The starting design is an antibody Fv that sits across several loops and short helical stretches of its target, a DUF4174 domain-containing protein from Burkholderiaceae.

Target sequence: MNRYLVLAGIMGTMLMGMTTISKAGGSTAPSVEQYSWQKRLLIIFAGNADSAALSKQRATIEGSKGFPERDLLVIEVIGNDVQGVGDSASALRQRYGVKAGTFRVLLVGKDGGVKLDSHEPIESRELFKTIDAMPMRKQEAAGRGT

Starting design: VH: QVQLQESGPGLVKPSETLSLTCTVSGFSIGRHSWHWVRQAPGKGLEWLGVILDDGSTSYNTPFTSRLTISVDTSKNQFSLKLSSVTAADTAVYYCARLTWSGQEHWGQGTLVTVSS VL: EIVLTQSPDFQSVTPKEKVTITCRASQSVLSSLHWYQQKPDQSPKLLIKHASTLVSGIPSRFSGSGSGTDFTLTINSLEAEDAATYYCQQVLSLPLTFGQGTKLEIK

Structure prediction before any mutation:
Amino acid sequence: MNRYLVLAGIMGTMLMGMTTISKAGGSTAPSVEQYSWQKRLLIIFAGNADSAALSKQRATIEGSKGFPERDLLVIEVIGNDVQGVGDSASALRQRYGVKAGTFRVLLVGKDGGVKLDSHEPIESRELFKTIDAMPMRKQEAAGRGT
Amino acid sequence: QVQLQESGPGLVKPSETLSLTCTVSGFSIGRHSWHWVRQAPGKGLEWLGVILDDGSTSYNTPFTSRLTISVDTSKNQFSLKLSSVTAADTAVYYCARLTWSGQEHWGQGTLVTVSS
Amino acid sequence: EIVLTQSPDFQSVTPKEKVTITCRASQSVLSSLHWYQQKPDQSPKLLIKHASTLVSGIPSRFSGSGSGTDFTLTINSLEAEDAATYYCQQVLSLPLTFGQGTKLEIK
Repeated sequence: MNRYLVLAGIMGTMLMGMTTISKAGGSTAPSVEQYSWQKRLLIIFAGNADSAALSKQRATIEGSKGFPERDLLVIEVIGNDVQGVGDSASALRQRYGVKAGTFRVLLVGKDGGVKLDSHEPIESRELFKTIDAMPMRKQEAAGRGT
Repeated sequence: QVQLQESGPGLVKPSETLSLTCTVSGFSIGRHSWHWVRQAPGKGLEWLGVILDDGSTSYNTPFTSRLTISVDTSKNQFSLKLSSVTAADTAVYYCARLTWSGQEHWGQGTLVTVSS
Repeated sequence: EIVLTQSPDFQSVTPKEKVTITCRASQSVLSSLHWYQQKPDQSPKLLIKHASTLVSGIPSRFSGSGSGTDFTLTINSLEAEDAATYYCQQVLSLPLTFGQGTKLEIK
């Protein structure tokens, strides 16, 4: 899960690592597709670190409980800097059709599908509602997909 | 450059365990999801299961009691064991790297016949 | 489990014709559906990912459409090398599942 020392500035609990490639025998940083059927992704795009929308989205995540149990991985793309995965900022923006310099936040299911796409911070209630409706989350909550 | 190759016995007796290994080259096995898919002669593709990068597994419902998928990172291999086989388990077995993004690699497939 | 049902099971077609193959899911898979081509004695080859995205290197005569429960693979001008069996696959959730296949033959 978080044993590769990839840090997201949002969580504050992750260790800020060097590049995502540093460890012998398993040192290649994961791309988003390597989390296929394992993690849900909250991908936050901002043009710069001073974005008010970015700060609000971070606060929403930090003020909420239950995202770790839902296998949510938070990825921040701030300018050209990426935290949380090994993909480049330009590759992520191209993959998700996100214009450089804008705030955008995406919730991506374990199937790689974009479930929420917003130009404004997403409230925790909407995040929970959307995640809990996903087929694999229903399996997890019932104890069958452990 | 990434290549997957299945290996193992082509003939297995009923009630015994079918055992296959997939050798991965050009890629470190420890960071990806690894799948097994089979195809009985003249039939369609059937997904068997996956081992995820954290070592957890998920198996298709009919196989949950008989199937084991495992990884040996030191050999860059992952394996399939299917116990208590019958003639219905005769198939071409494929190992594969599948992702939701469509970055895929398939082995050539190996035929395993279950016959006394 | 999400069951995928393809139609037709078999189709004999003349070169240059338009071919349509459908896939119906037992419950919504959103856009998380792939299309594969498989020729005899070969591994499956991915043609279309996420319902409608053509995989790099696949001829533009192939296209995919649909979302939810109903999906279509279209071959706009059939070539002789397109004789194969075609499978849809849902990738929304584990267990992953395939349709039963559609065999295309050339007249």

Every structure and outcome here is a computational prediction, untested by experiment. Binder residues carry H: for the heavy chain or L: for the light chain, and target residues have no prefix. Numbering runs sequentially along each chain and follows no antibody scheme.

The target's Trp37 rests among H:His35, H:Leu98, L:Val91, L:Leu94 and L:Leu96. Beside it, H:Trp100 of CDR-H3 hydrogen bonds to Ser36 and reaches from Val32 and Glu33 to Asp111 and Gly112. H:Arg31 meets Thr28, Pro30 and Gln34, H:Asp53 hydrogen bonds to Gln38, and CDR-L3 lies against Pro135 and Met136. This design is the current lead until a mutant improves on it.

The first mutant pairs H:Arg31 to Lys with L:Leu92 to Met, and predicted affinity is far lower. In the lead, the arginine hydrogen bonds to the Thr28 backbone and the leucine touches Asp111 and Pro135. Lysine keeps the charge but may not reproduce arginine's bonding geometry, although no reliable pose is available to confirm this.

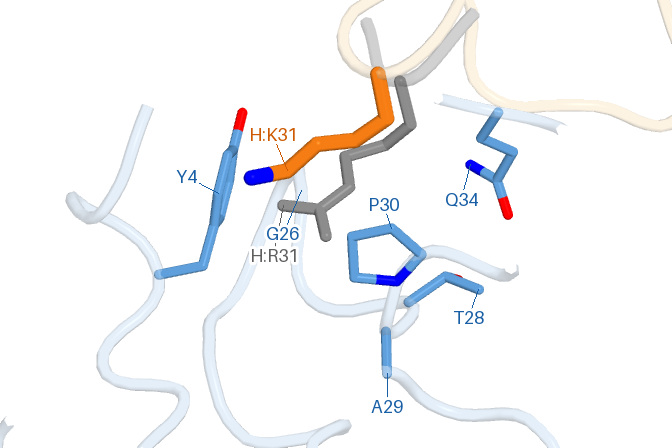
H:Arg31 to Lys is overlaid on the lead's pose near Thr28, Pro30 and Gln34, with the old side chain gray, the new one orange and target residues blue. Only one of the repeated predictions is pictured each time, with dashes for its possible hydrogen bonds; some don't hold up in repeat predictions, and the text doesn't count them.

Combining H:Trp100 to Tyr with L:Leu92 to Tyr is expected to hurt greatly. Tyrosine may cover less of the surface between Val32 and Gly112 than tryptophan does in this setting. However, the mutant cannot be placed with confidence, and the two mutations' effects cannot be separated.

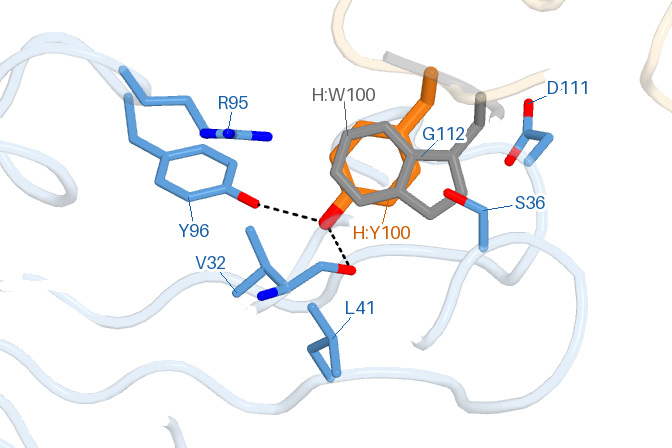
H:Trp100 to Tyr is shown with Val32, Ser36, Asp111 and Gly112.

With H:Thr99 to Val and L:Leu92 to Tyr, predicted affinity is about unchanged. Valine rests against Glu33, which threonine only grazed, while tyrosine keeps the Pro135 contact and gives up Asp111. Since L:Tyr92 is tolerated here, the previous loss probably involved H:Tyr100 in that background. The lead stays as it is.

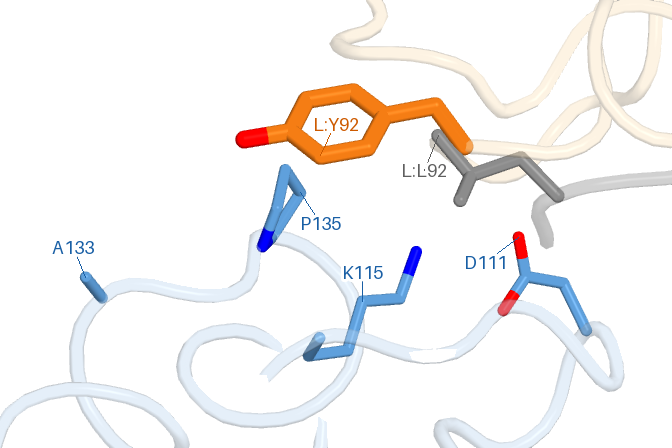
L:Leu92 to Tyr is shown with Asp111, Lys115 and Pro135.

H:Arg31 to Thr together with H:Trp100 to Leu makes the modelled interaction much weaker. No dependable pose emerges. Both replacements are smaller, so they plausibly sacrifice arginine's reach to Thr28 and tryptophan's broad contact around Ser36 and Asp111.

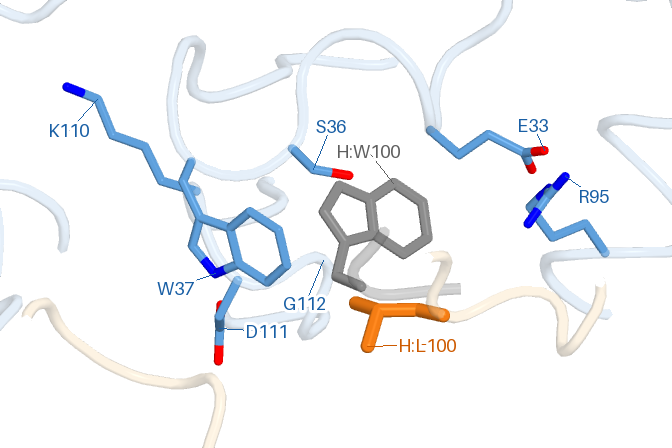
H:Trp100 to Leu is overlaid on the lead's pose near Glu33, Ser36 and Asp111.

L:Leu92 to His and L:Ser93 to Glu leave predicted affinity roughly level. Both new side chains touch Pro135, but their predecessors' contacts with Asp111 and Met136 disappear. H:Ser33 gains contacts from Ser36 to Gln38, while L:Val91 loses its backbone hydrogen bond to Trp37. Gains and losses appear to cancel, and neither mutation is kept.

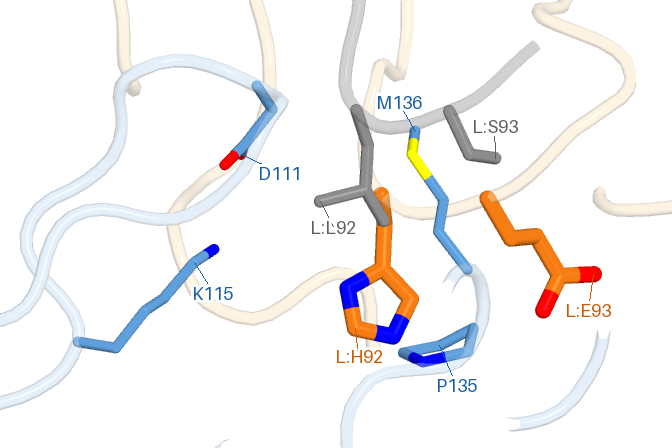
L:Leu92 to His and L:Ser93 to Glu are shown with Asp111, Pro135 and Met136.

A mutant carrying H:Ser33 to Arg, H:Trp100 to Phe, L:Ser93 to Met and L:Leu96 to His is expected to reduce affinity sharply. Its pose is uncertain. Histidine puts a polar ring where leucine met Trp37, and arginine may crowd the spot where serine skimmed Gln34, Ser36 and Gln38, but any of the four could contribute.

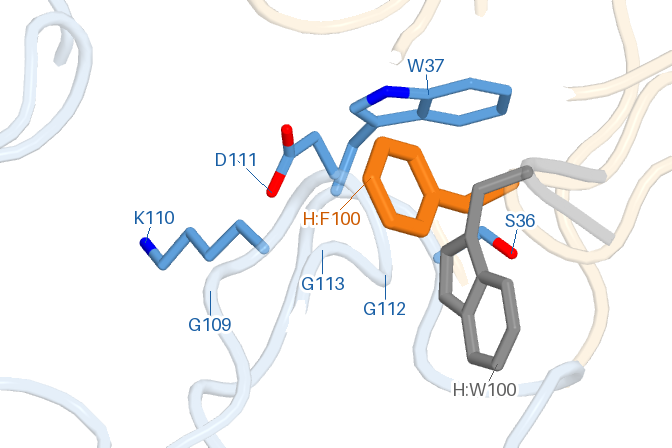
H:Trp100 to Phe is overlaid on the lead's pose near Ser36, Trp37 and Asp111.

For H:Arg31 to Ser, H:Trp100 to Phe, L:His50 to Thr and L:Leu94 to Ile, predicted affinity is again far lower. L:His50 hardly reaches Asp111, whereas the other three have substantial contacts, including those of L:Leu94 with Trp37 and Met136. They are the likelier causes, though there is no trustworthy structure to check.

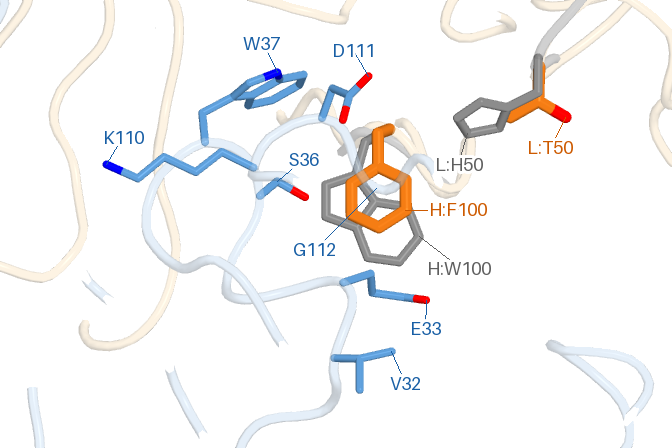
H:Trp100 to Phe and L:His50 to Thr are overlaid on the lead's pose near Ser36, Asp111 and Gly112.

The modelled interaction gets much weaker with H:Gln103 to Tyr and L:Val91 to Lys. The glutamine only brushes Glu33, but the valine lies directly against Trp37. Burying a charge without a partner is costly, so lysine is a reasonable suspect, although the pose is unresolved.

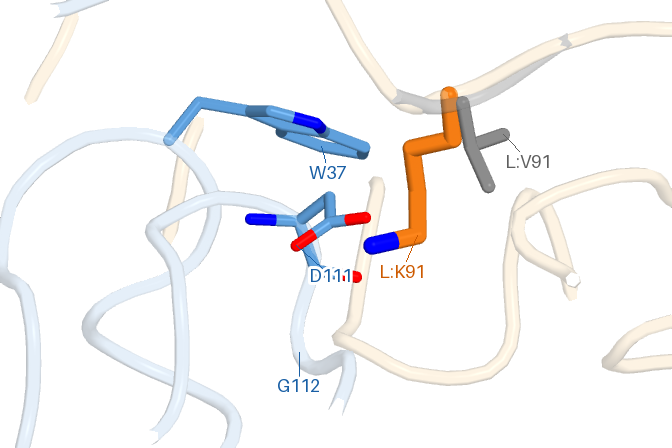
L:Val91 to Lys is overlaid on the lead's pose near Trp37, Asp111 and Gly112.

Together, H:Arg31 to Met, H:Leu52 to Asp, H:Ser101 to Met and L:Leu92 to Tyr are expected to hurt severely. Methionine cannot supply the side-chain hydrogen bonds that went to Thr28 and Glu33, and aspartate puts a charge where leucine leaned on Gln38. Without a settled pose, these remain possible explanations only.

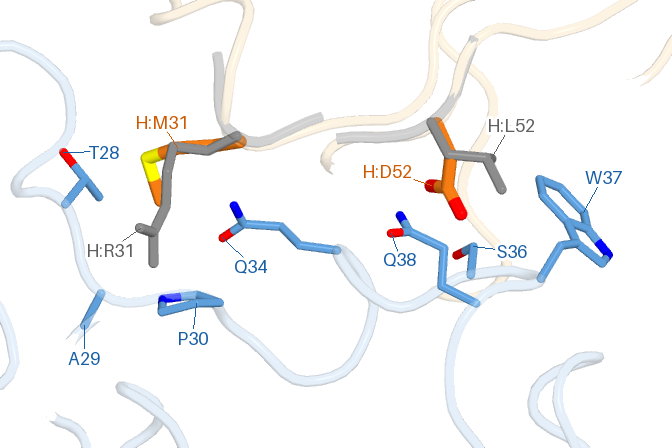
H:Arg31 to Met and H:Leu52 to Asp are overlaid on the lead's pose near Thr28, Gln34 and Gln38.

H:Ser56 to Arg, H:Ser101 to Phe, L:Val91 to Leu and L:Leu92 to Tyr are jointly expected to enhance affinity. H:Ser56 had no lasting contact, whereas arginine forms a salt bridge with Asp71, albeit near the like charge of Lys110. H:Phe101 trades a hydrogen bond to Glu33 for packing against Val32, Glu33, Arg95 and Tyr96, whose aliphatic and aromatic surfaces suit a flat ring. L:Leu91 loses the backbone hydrogen bond to Trp37 but touches both Trp37 and Asp111, and L:Tyr92 rests on Pro135. The wider coverage probably helps, though no single mutation can be credited. All four pass into the new lead.

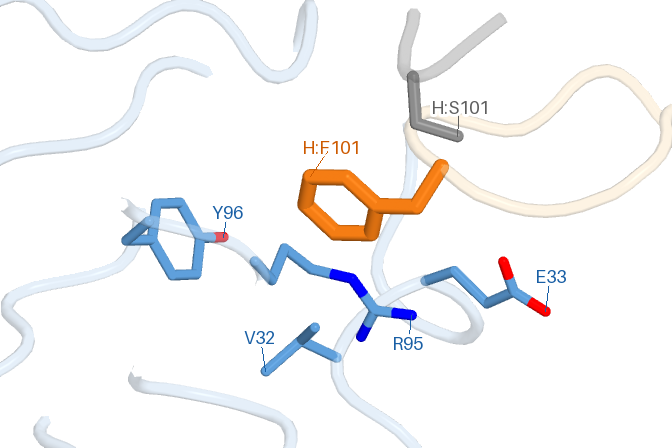
H:Ser101 to Phe is shown with Val32, Glu33, Arg95 and Tyr96.

On this lead, H:Asp54 to Glu with L:Ser32 to Asn gives lower predicted affinity. The local contacts do not explain it: glutamate gains a salt bridge to Lys39, and asparagine keeps the hydrogen bond to Asp111 while also bonding to its backbone. The cost may lie elsewhere, as H:Arg31 leaves Pro30 and H:Ser33 leaves Ser36 and Gln38. Both mutations are dropped.

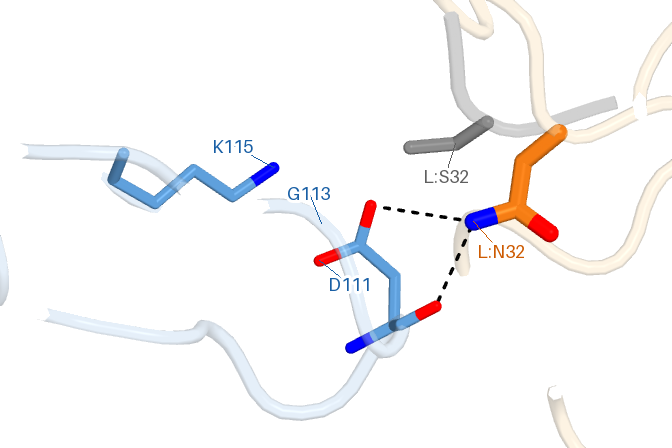
L:Ser32 to Asn is shown with Asp111, Gly113 and Lys115.

With H:Thr99 to Val and L:Leu30 to Tyr, the modelled interaction gets stronger. In the current lead the threonine hydrogen bonds to Glu33, and valine instead settles against Ser36. L:Leu30 now only grazes Lys115, and tyrosine finds no consistent partner. H:Arg31 exchanges its Pro30 contact for a backbone hydrogen bond to Gln38. These modest shifts do not clearly account for the gain, but both mutations are carried forward.

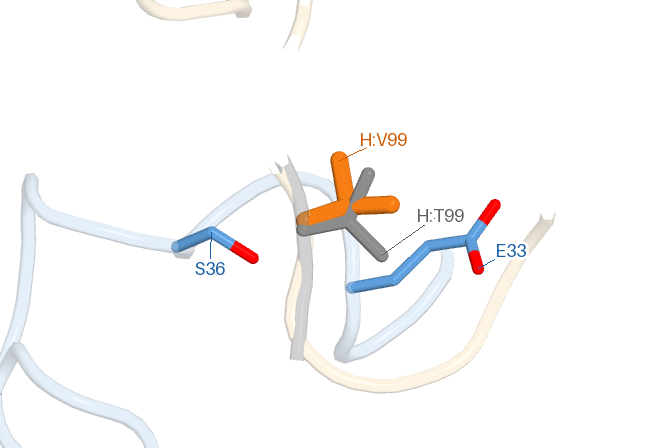
H:Thr99 to Val is shown with Glu33 and Ser36.

Introducing H:Arg31 to Tyr, H:Leu98 to Ser, H:Phe101 to His and H:Gly102 to Lys is expected to reduce affinity greatly. In the lead, the backbones of H:Leu98 and H:Gly102 hydrogen bond to Trp37 and Glu33 respectively, so replacing them may reshape the loop. Histidine may also suit Arg95 and Tyr96 less well than phenylalanine. The mutant's placement is too uncertain to tell.

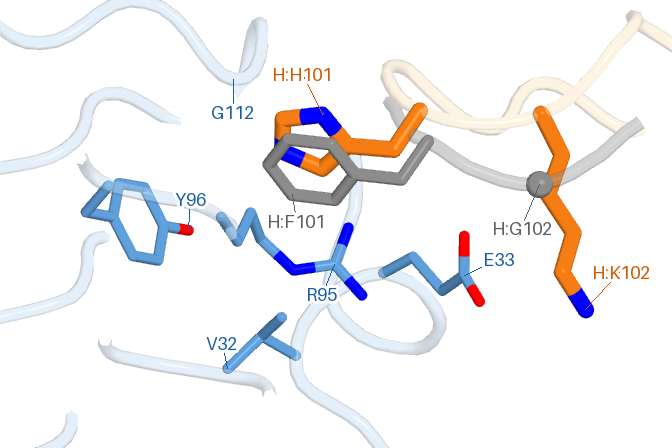
H:Phe101 to His and H:Gly102 to Lys are shown with Glu33, Arg95 and Tyr96.

H:His35 to Val, H:Phe101 to Lys, L:Leu91 to Tyr and L:Leu96 to Trp make predicted affinity far lower, and no convincing pose results. H:His35, L:Leu91 and L:Leu96 all contact Trp37, so shrinking one and enlarging the others may spoil its pocket. Lysine would also bring positive charge toward Arg95.

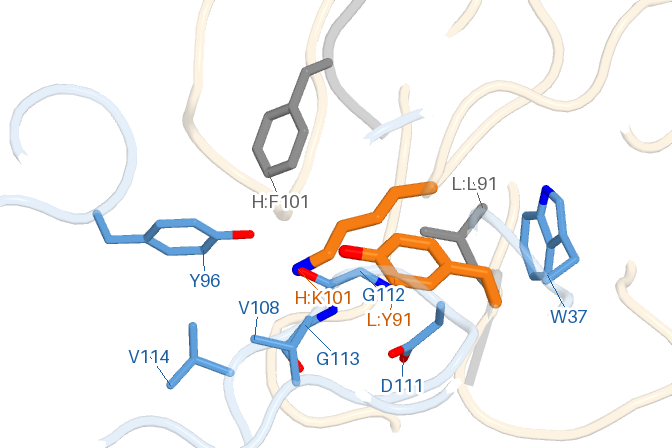
H:Phe101 to Lys and L:Leu91 to Tyr are overlaid on the lead's pose near Trp37, Tyr96 and Asp111.

H:Leu52 to Met with H:Trp100 to Tyr is expected to help, and this mutant becomes the lead. Flexible methionine touches Trp37 and Gln38, where leucine had come to touch only Trp37. Tyrosine lies along Asp111, Gly112 and Gly113, giving up tryptophan's wider contacts and its hydrogen bonds to Ser36 and Lys110. The pose shifts, bringing hydrogen bonds from H:His32 to Glu33 and from H:Asp53 to Gln34 and Gln38. The same tyrosine earlier accompanied a large predicted loss, so its value probably depends on its neighbours, perhaps including H:Phe101.

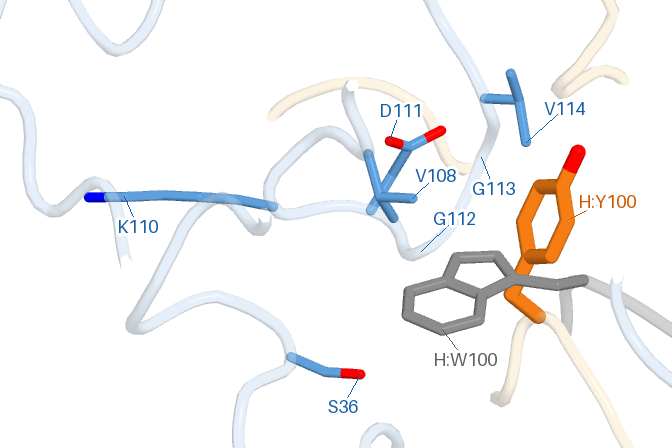
H:Trp100 to Tyr is shown with Ser36, Lys110, Asp111, Gly112 and Gly113.

This mutant is the best design overall, with a confidently modelled interface and predicted affinity far higher than at the start. It carries H:Met52, H:Arg56, H:Val99, H:Tyr100, H:Phe101, L:Tyr30, L:Leu91 and L:Tyr92.

Final design: VH: QVQLQESGPGLVKPSETLSLTCTVSGFSIGRHSWHWVRQAPGKGLEWLGVIMDDGRTSYNTPFTSRLTISVDTSKNQFSLKLSSVTAADTAVYYCARLVYFGQEHWGQGTLVTVSS VL: EIVLTQSPDFQSVTPKEKVTITCRASQSVYSSLHWYQQKPDQSPKLLIKHASTLVSGIPSRFSGSGSGTDFTLTINSLEAEDAATYYCQQLYSLPLTFGQGTKLEIK

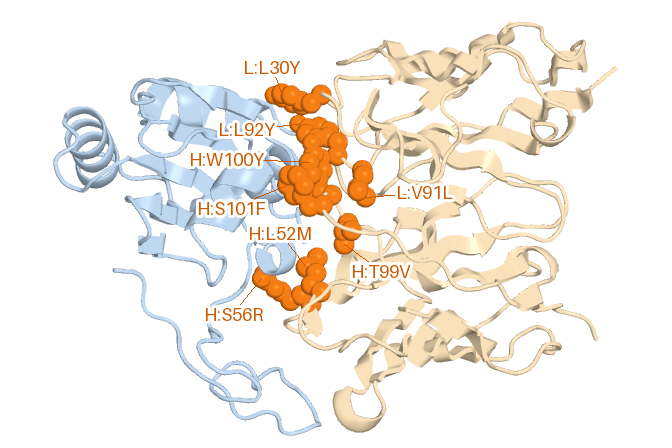
The whole final complex is shown with the target pale blue, the binder pale orange and the side chains that differ from the start as orange spheres.

The predictions favor a binder that surrounds Trp37 with medium-sized hydrophobic side chains, here H:Met52, L:Leu91, L:Leu94 and L:Leu96. Around this core they favor aromatic rings: H:Phe101 on Arg95 and Tyr96, H:Tyr100 along the Asp111 loop, L:Tyr30 on Lys115, and L:Tyr92 on Lys115 and Pro135. Polar partners complete the interface, with H:His32 and H:Arg97 meeting Glu33, H:Asp53 and H:Arg56 meeting Gln38, and L:Ser32 meeting Asp111.

Because mutations always came in groups, the advice on what to avoid is tentative. The predictions disfavor replacing H:Arg31, putting charged or bulky aromatic side chains in the Trp37 pocket, and exchanging H:Phe101 for a polar or positive residue. Leucine and phenylalanine at H:100 appear only in much weaker modelled complexes, and tyrosine is favored there only alongside other changes. An added salt bridge or hydrogen bond does not by itself ensure higher predicted affinity, so each is best judged with the whole interface in view.